# A minibinder against phosphoglycolate phosphatase

Let's begin with a glycine. It sits near the end of a helix on our target, phosphoglycolate phosphatase from Pseudomonadota, where it and neighboring alanines form a low patch flanked by aspartates.

Here is the target: MTSRPEPTVQAFPALVFDLDGTLLDSVPDIGQALNRTLMDLGRPTVSPAQVRRFVGDGVRRLVERGLEATGGLPDAGAQDAALDRFMAIYGAIPADPACIFPGVLDTLRALAAAGHGLAVCTNKPEAITRDLLRDLGLLDLLAAVVGGDTLPQRKPAPEPLLAAIARMGASPAGALMVGDSENDVATARAAGVPVVAVTYGYSRVPVPELGADHVIDRFDALPGAIASLASRRA

And here is our starting minibinder, 85 residues long: DRDDRDDRNYYEYAVFLASNDGGRRRSRYERRRFPRDSLRALEDFARRFIGSDDFDLSERDDRFYRFRDRRSGRRVYLARRRRRR

Structure prediction before any mutation:
């Protein structure tokens, strides 16, 4: 109970996180919903490895990739129907706490207790993101959630990250992005915000090649990464 | 928490609403609770979104319902959720 913020909080009062591949291992549940969608359409299923490669560019692109891999894209109306079906099925899957990556919950709680504001910036649609985070007990830790449909733009454009920062009542100068993929690094660079990349997520590019300001192998290393970045600013 | 006793009489659904009005796709996701074992409640909800009585239950299994308007192509998907906690 001190009125003085820690030096790391002064440097980075606003921490913005990607969701899939950063906080949550989403591939099992996304794969379940995608494969149920494909099976309902009389198509073969896709592997977890394929699903991992399909995630990150929004739900429409995920479903498109699933259709492309299992016989090709149908007409636009059928693509819309597949997307609609996927969204309903995915929304009905109960949240499994085991999807939270190791160390995420305890680390987020520690960062919040230290005085950092926390937010999520994801290409997953906002309403389903909020419901998922609520079910997992994470939503109350967050000052803002920006989804793939919150704005006309999505990652790698900077606007979703800038919106998350603004909704926290913060400025980009005090913000840090944490993500797992090329979209997160590109968003951060476009917004002029430093970025930490995790290695355990869904990047299609080798993580050391992403050009992040810091790289961590596990989420519980994040406070140390923040401290390292804060000391560079001093 | 005040709703815990009432949950025994209701199921929660993931609800996905979609339309292509004016050639532009619009959609909305939400959660809603409906009285358990009441197809009529699901139909009444779908009717309100679709805006006509000219729709059908185009798909049903024990946890999944699709209502579709034959003219406009508006559709309502309801997928029953299971609570883990």
């Amino acid at each position: 109970m001190t009125s003085r913020p820690e030096p790391t909080v002064q440097a980075f009062p606003a921490l913005v996180f990607d969701l899939d591949g950063t906080l949550l291992d989403s591939v099992p549940d996304i794969g379940q919903a995608l494969n149920r969608t494909l099976m309902d359409l009389g198509r073969p299923t896709v592997s977890p490895a394929q699903v991992r490669r399909f995630v990150g560019d929004g739900v429409r692109r995920l479903v498109e990739r699933g259709l492309e891999a299992t016989g090709g894209l149908p007409d636009a109306g059928a693509q819309d129907a597949a997307l609609d079906r996927f969204m309903a099925i995915y929304g009905a899957i109960p949240a499994d706490p085991a999807c939270i990556f190791p160390g995420v919950l305890d680390t987020l709680r520690a960062l919040a207790a230290a005085g950092h504001g926390l937010a999520v910036c994801t290409n997953k649609p906002e309403a389903i993101t909020r419901d998922l985070l609520r079910d997992l007990g994470l939503l109350d830790l967050l000052a803002a959630v920006v989804g793939g449909d919150t704005l006309p733009q999505r990652k790698p454009a900077p606007e979703p990250l800038l919106a998350a920062i603004a909704r926290m009542g913060a400025s980009p100068a005090g913000a840090l992005m944490v993500g797992d993929s090329e979209n997160d690094v590109a968003t951060a660079r476009a917004a002029g915000v430093p970025v930490v990349a995790v290695t355990y997520g869904y990047s299609r590019v080798p993580v050391p090649e992403l050009g992040a300001d810091h790289v961590i192998d596990r989420f519980d290393a994040l406070p140390g990464a923040i401290a390292s970045l804060a000391s560079r600013r001093a | 928490d005040r709703d815990d006793r009432d949950d025994r009489n209701y199921y929660e659904y993931a609800v996905f609403l979609a339309s292509n009005d004016g050639g532009r796709r619009r959609s909305r996701y939400e959660r809603r609770r409906f009285p358990r074992d009441s197809l009529r409640a699901l139909e009444d909800f779908a009717r309100r979104f679709i805006g006509s009585d000219d729709f059908d239950l185009s798909e049903r299994d024990d946890r999944f319902y699709r209502f579709r308007d034959r003219r406009s192509g508006r559709r309502v998907y309801l997928a029953r959720r299971r609570r883990r906690r």

Every structure and binding change here is computed rather than measured. Each candidate is compared with the best design so far, which we'll call the parent sequence.

## The acidic flanks and a proline

Our first candidate carries R25Y and R80L, and the modeled complex suggests that they greatly loosen binding. The binder's loop residue R25 forms salt bridges with target D80 and D84, while its R80, on strand 5, only grazes target A92. The candidate cannot be placed reliably, and we can't tell which mutation is responsible.

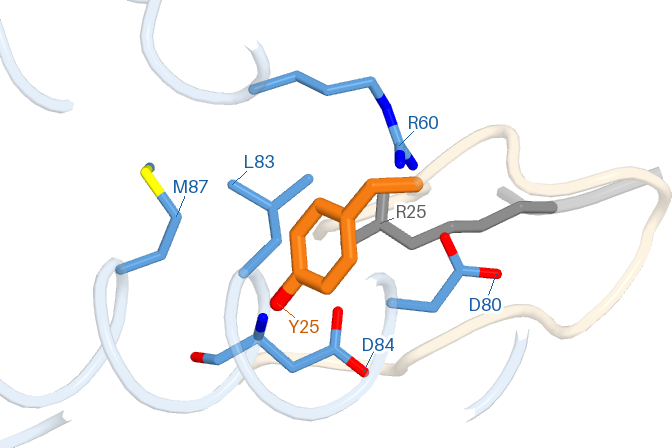
R25Y overlaid on the parent pose, with the old side chain gray, the new one orange, and target R60, D80, L83, D84 and M87 blue. Here and below, any dashes link polar atoms that lie close in one sampled model; some don't hold up in repeat predictions, and the text doesn't count them.

With R31D and R85F, binding probably deteriorates sharply. Binder R31, on strand 2, pairs with target D131 and D135, whereas the binder's R85 has no lasting contact. No dependable pose emerges, plausibly because aspartate puts a negative charge against an acidic patch.

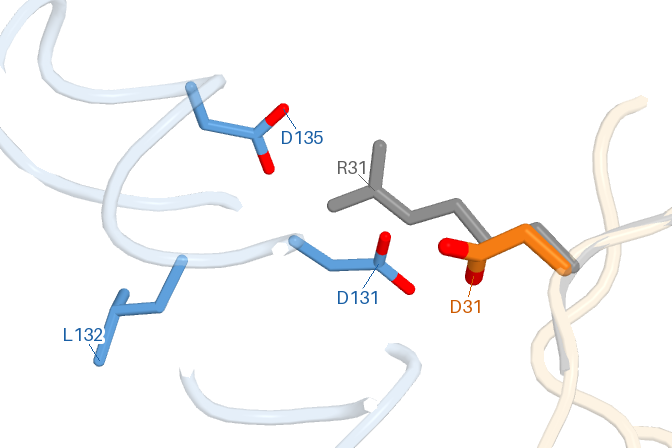
R31D overlaid on the parent pose, beside target D131, L132 and D135.

Now take E30F with R82E. The predicted effect on the binder's hold? Tighter. Binder position 30, on strand 2, stays clear of the target, and loop position 82 rests against target P94 before and after. The contacts don't explain the gain, but both mutations enter the parent sequence.

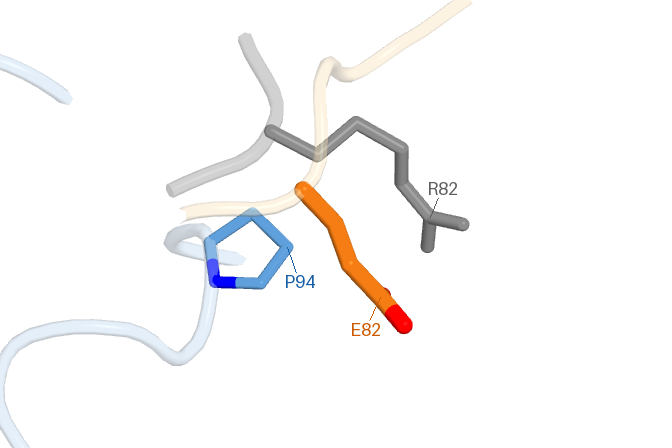
R82E next to target P94.

## Along the helix and its edges

A14I with F64Y is predicted to reduce affinity substantially. Binder position 14, on strand 1, still covers target G91 and A92, and position 64, on strand 4, still meets target R85 and I89. Elsewhere, binder R84 gains a hydrogen bond to the target's P94 backbone, but binder F16, R25 and Y77 lose contact or pairing with target A88, D80 and R85, respectively. The extra bulk may unseat the sheet.

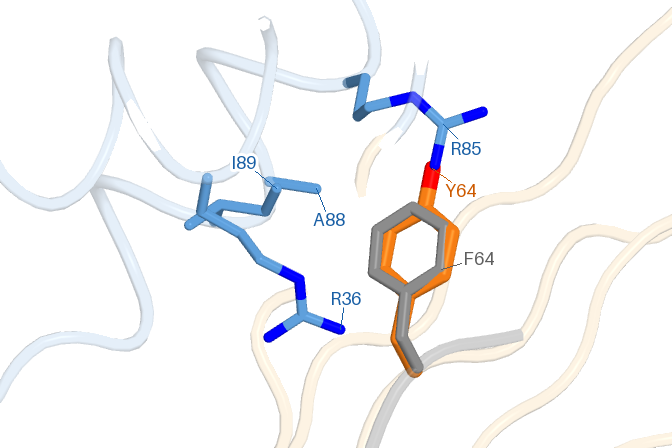
F64Y among target R36, R85, A88 and I89.

The candidate with R75D and R80W is expected to bind far less tightly than the parent sequence. Both mutations lie on strand 5, where binder R75 forms a salt bridge with target D84. Reversing that charge could cause repulsion, although the pose is uncertain and the tryptophan may contribute.

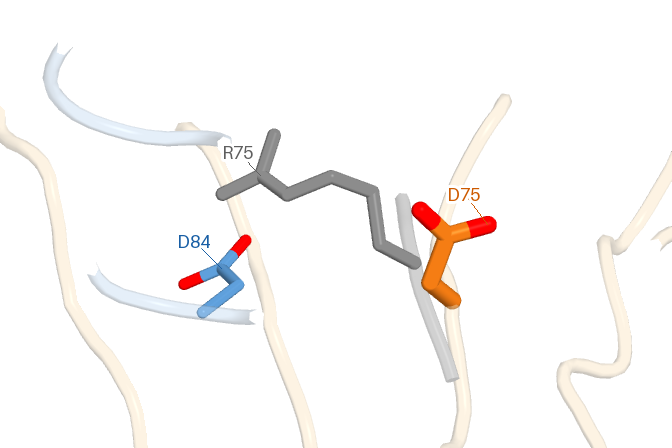
R75D beside target D84.

Modeling suggests that R25N with R31N greatly loosens binding. The parent's arginines reach target D80 and D84 on one flank, and D131 and D135 on the other. Short, neutral asparagines cannot make salt bridges, which may be why no clear placement emerges.

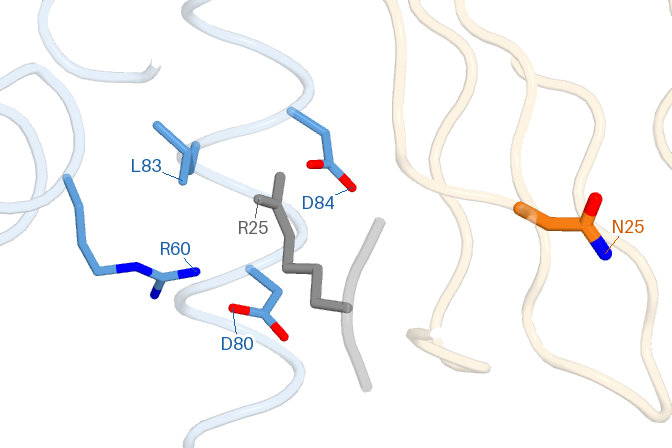
R25N overlaid on the parent pose, near target R60, D80, L83 and D84.

For the F16V and F45V candidate, binding probably improves. On strand 1, valine 16 keeps the phenylalanine's contacts with target D84, M87 and A88. Binder A14 now reaches A88 too, though binder R25 loses its bridge to target D80. Position 45, in the binder's second helix, makes no steady contact either way. Perhaps a smaller residue at 16 lets the sheet settle closer. We carry both mutations forward.

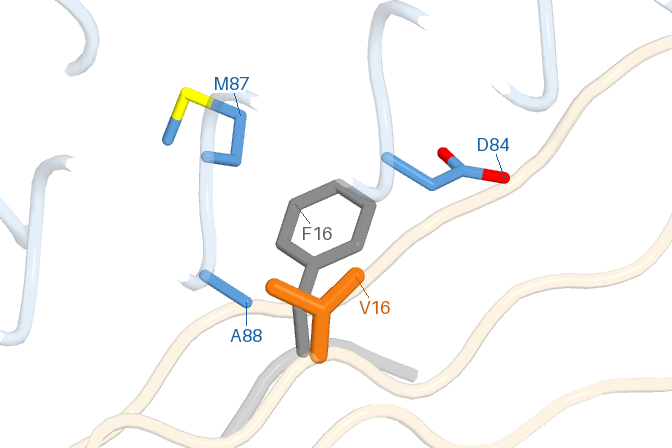
F16V against target D84, M87 and A88.

Next come R31W and R80L, and the computed hold is much looser. Tryptophan cannot replace the arginine's charge pairing with target D131 and D135, and the candidate finds no reliable pose. Binder position 80 changes too, so the cause may be shared.

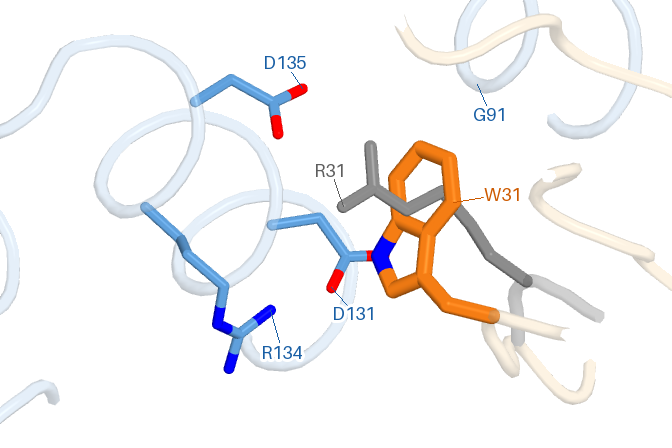
R31W overlaid on the parent pose, near target G91, D131, R134 and D135.

## The loops at either end of the helix

R81P with E82D is predicted to cut affinity severely. In the parent, loop residue R81 hydrogen-bonds to the target's G91 backbone, leans on A92 and pairs with D135, while binder E82 touches target P94. Proline removes the charge and constrains the backbone, and aspartate shortens its neighbor's reach. Either could help explain why the pose becomes uncertain.

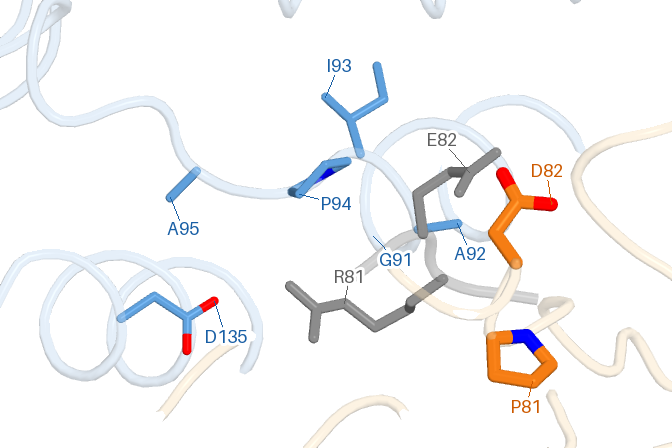
R81P and E82D overlaid on the parent pose, by target G91 through A95 and D135.

With R25Y and I50F, the complex is modeled to bind more tightly. Tyrosine 25 keeps the packing against target D80 and L83, trades the salt bridge to D84 for a hydrogen bond and packing, and removes a positive charge near target R60. That plausibly suits this patch of mixed charge. Binder position 50, in helix 2, has no steady contact, but could act indirectly. Both mutations join the parent sequence. Notice that we saw R25Y fare badly earlier, with a different partner and parent.

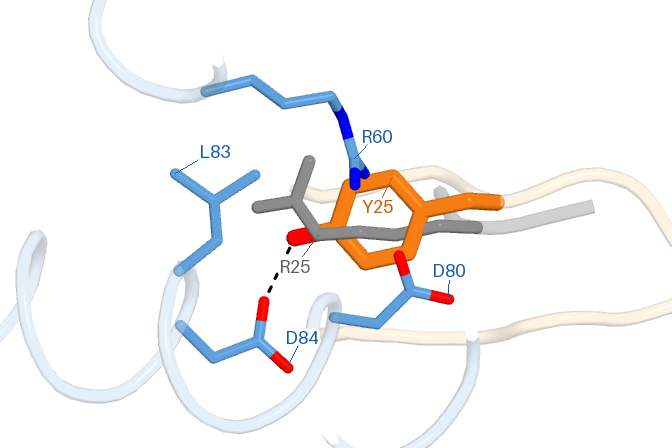
R25Y among target R60, D80, L83 and D84.

The modeled complex suggests that R31K with R81V loosens binding. Lysine 31 keeps the bridge to target D135 but loses D131. Valine 81 still touches target A92 but gives up the bonds to G91 and D135. Arginine's reach and branched, hydrogen-bonding tip seem to matter at one or both positions.

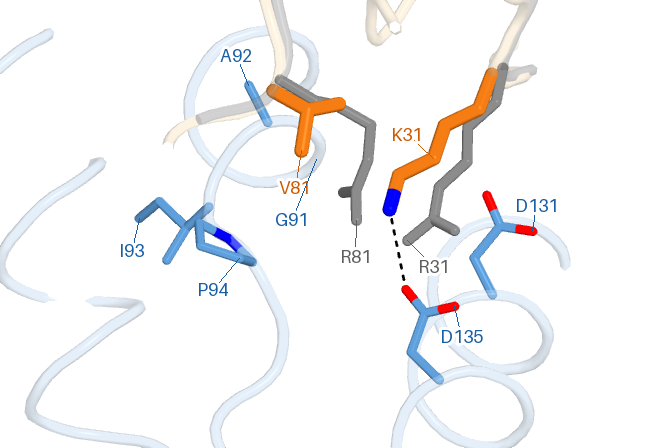
R31K and R81V near target G91 through P94, D131 and D135.

## The face of the sheet and a nearby loop

For V16E with A79K, binding probably deteriorates badly. Binder V16 and A79, on strands 1 and 5, both lie against target A88. There is no trustworthy new pose, but burying charged groups on that nonpolar surface is likely to be costly.

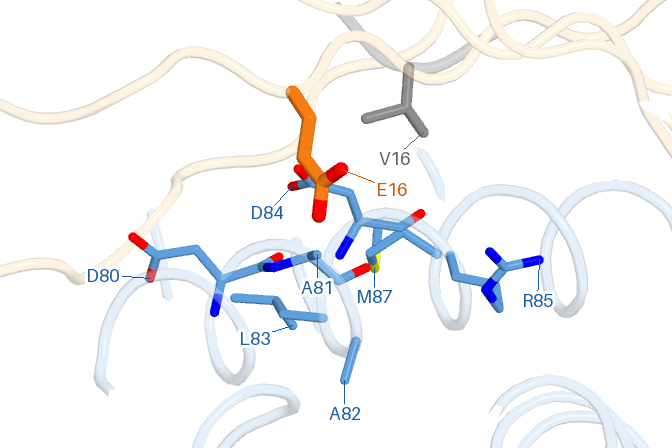
V16E overlaid on the parent pose, beside target D80 through R85 and M87.

What about Y29H with R66L? The predicted hold is about the same, so the parent stays. On strand 2, histidine 29 keeps target M87 and picks up P125, but loses G91, A127, I128 and the hydrogen bond to D131. Binder N20 also loses its hydrogen bond to target D80, and binder Y25 leaves target L83. Meanwhile, leucine 66 on strand 4 removes a like charge near target R85, which may offset those losses.

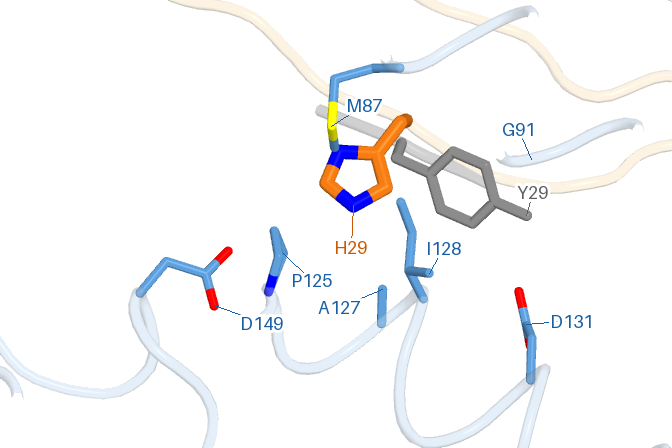
Y29H with target residues including M87, P125, A127, I128 and D131.

R24E with V45F is predicted to roughly preserve affinity, and we keep neither. Neither binder position steadily touches the target, although binder R84 slips off target P94. Since restoring F45 seems to cost little here, F16V may have driven the earlier gain, but no candidate isolates it.

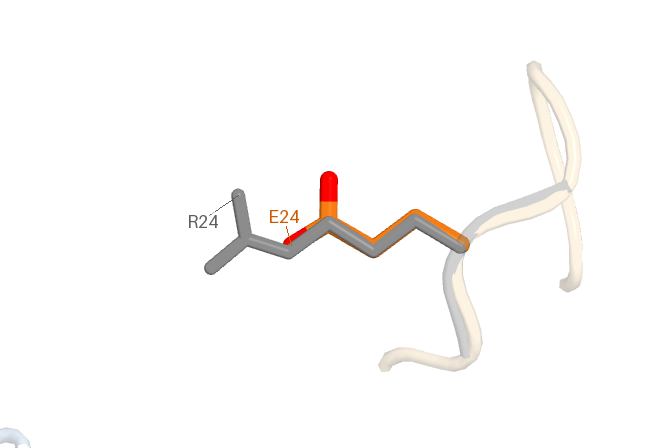
R24E, with no target residue close enough to draw.

The Y77L and R83Q candidate is expected to bind about as tightly as the parent sequence, which we retain. On strand 5, leucine 77 keeps target D84 and R85 and adds A88, while binder loop position 83 stays unengaged. Binder A14, V16 and F64 lose their packing on target A88, D84 and I89, respectively, so gains and losses may cancel.

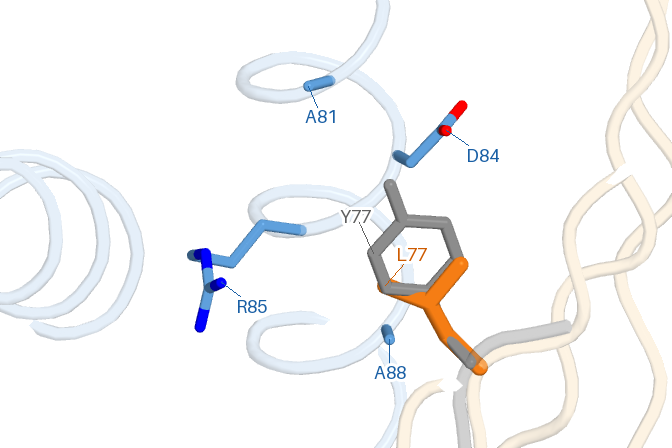
Y77L against target A81, D84, R85 and A88.

## The charged rim

Modeling suggests that R81E with R84T loosens binding dramatically. In the parent's terminal loop, R81 pairs with target D135, and R84 lies on target P94 and pairs with D96. Reversing one charge and removing the other probably undermines these links, and no convincing pose remains.

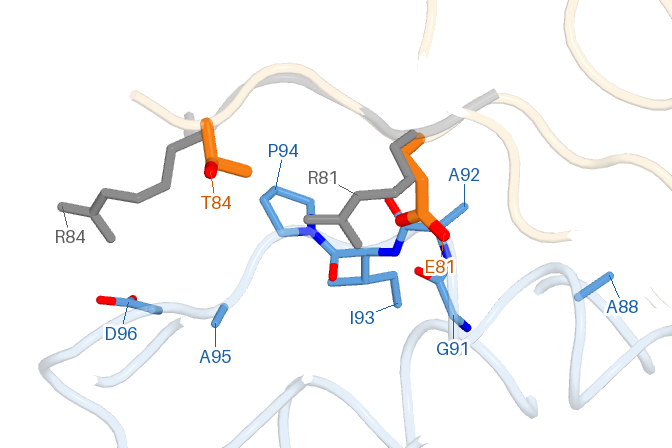
R81E and R84T overlaid on the parent pose, by target A88 and G91 through D96.

With A18R and R84I, binding probably deteriorates steeply. On strand 1, alanine 18 only brushes target D84. The arginine gains bridges to target D80 and D84, but approaches the positive R60, and binder N20 loses its bond to D80. Isoleucine 84 keeps target P94 but loses D96. New salt bridges, then, need not outweigh what is given up.

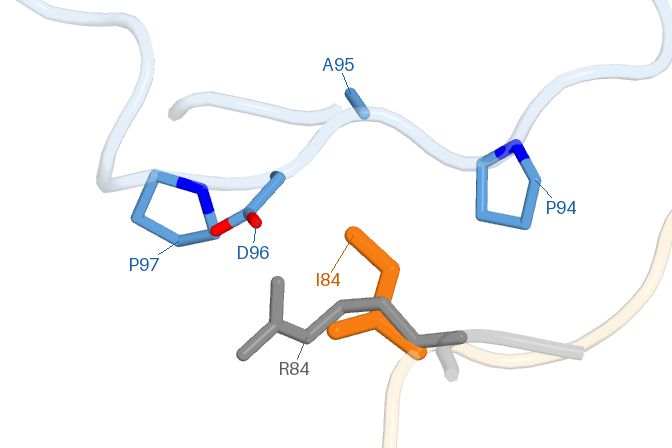
R84I beside target P94, A95, D96 and P97.

Take R31N with R75E: the computed hold is far looser, with no reliable placement. Asparagine removes the charge facing target D131 and D135, and glutamate reverses the one facing target D84, so both flanks plausibly suffer.

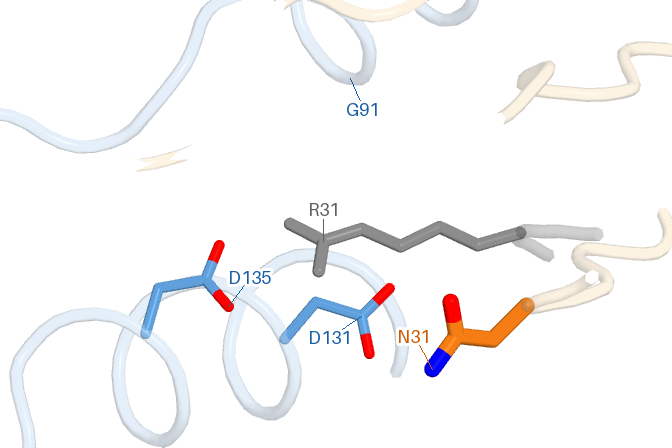
R31N overlaid on the parent pose, near target G91, D131 and D135.

## The whole interface

Our best design carries F16V, R25Y, E30F, F45V, I50F and R82E. It is predicted to bind far better than the start, with a confidently modeled interface.

Here is its sequence: DRDDRDDRNYYEYAVVLASNDGGRYRSRYFRRRFPRDSLRALEDVARRFFGSDDFDLSERDDRFYRFRDRRSGRRVYLARRERRR

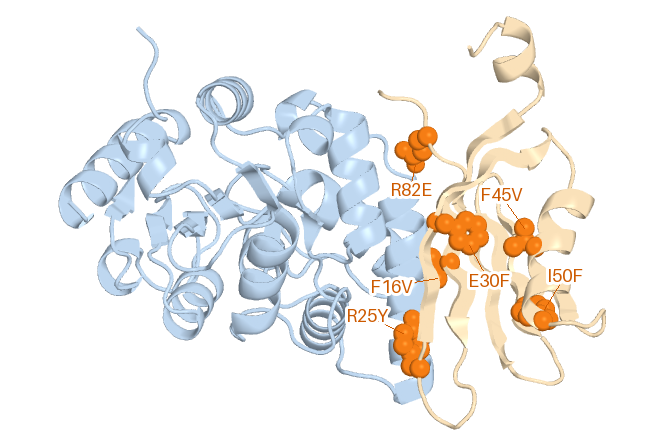
The final complex, with the target pale blue, the binder pale orange, and side chains that differ from the start as orange spheres.

So what does this target want? Our mutations come in pairs, so lessons about single positions are inferences. At the center, the predictions favor small nonpolar side chains, with binder A14, V16 and A79 covering the patch around target A88 and G91. Around them, binder F64, Y29 and Y77 supply packing, though 29 and 77 appear to tolerate alternatives.

At the rim, they favor arginines facing aspartates: binder R31 and R81 at target D131 and D135, binder R75 at target D84, and binder R84 at target D96. Near target R60, a neutral tyrosine at binder position 25 can serve well.

They disfavor charges in the nonpolar center, added bulk at binder positions 14 and 64 together, and removing or reversing those rim charges. Be cautious with binder R80 too: it hardly touches the target, yet every candidate that changes it is predicted to bind far more weakly.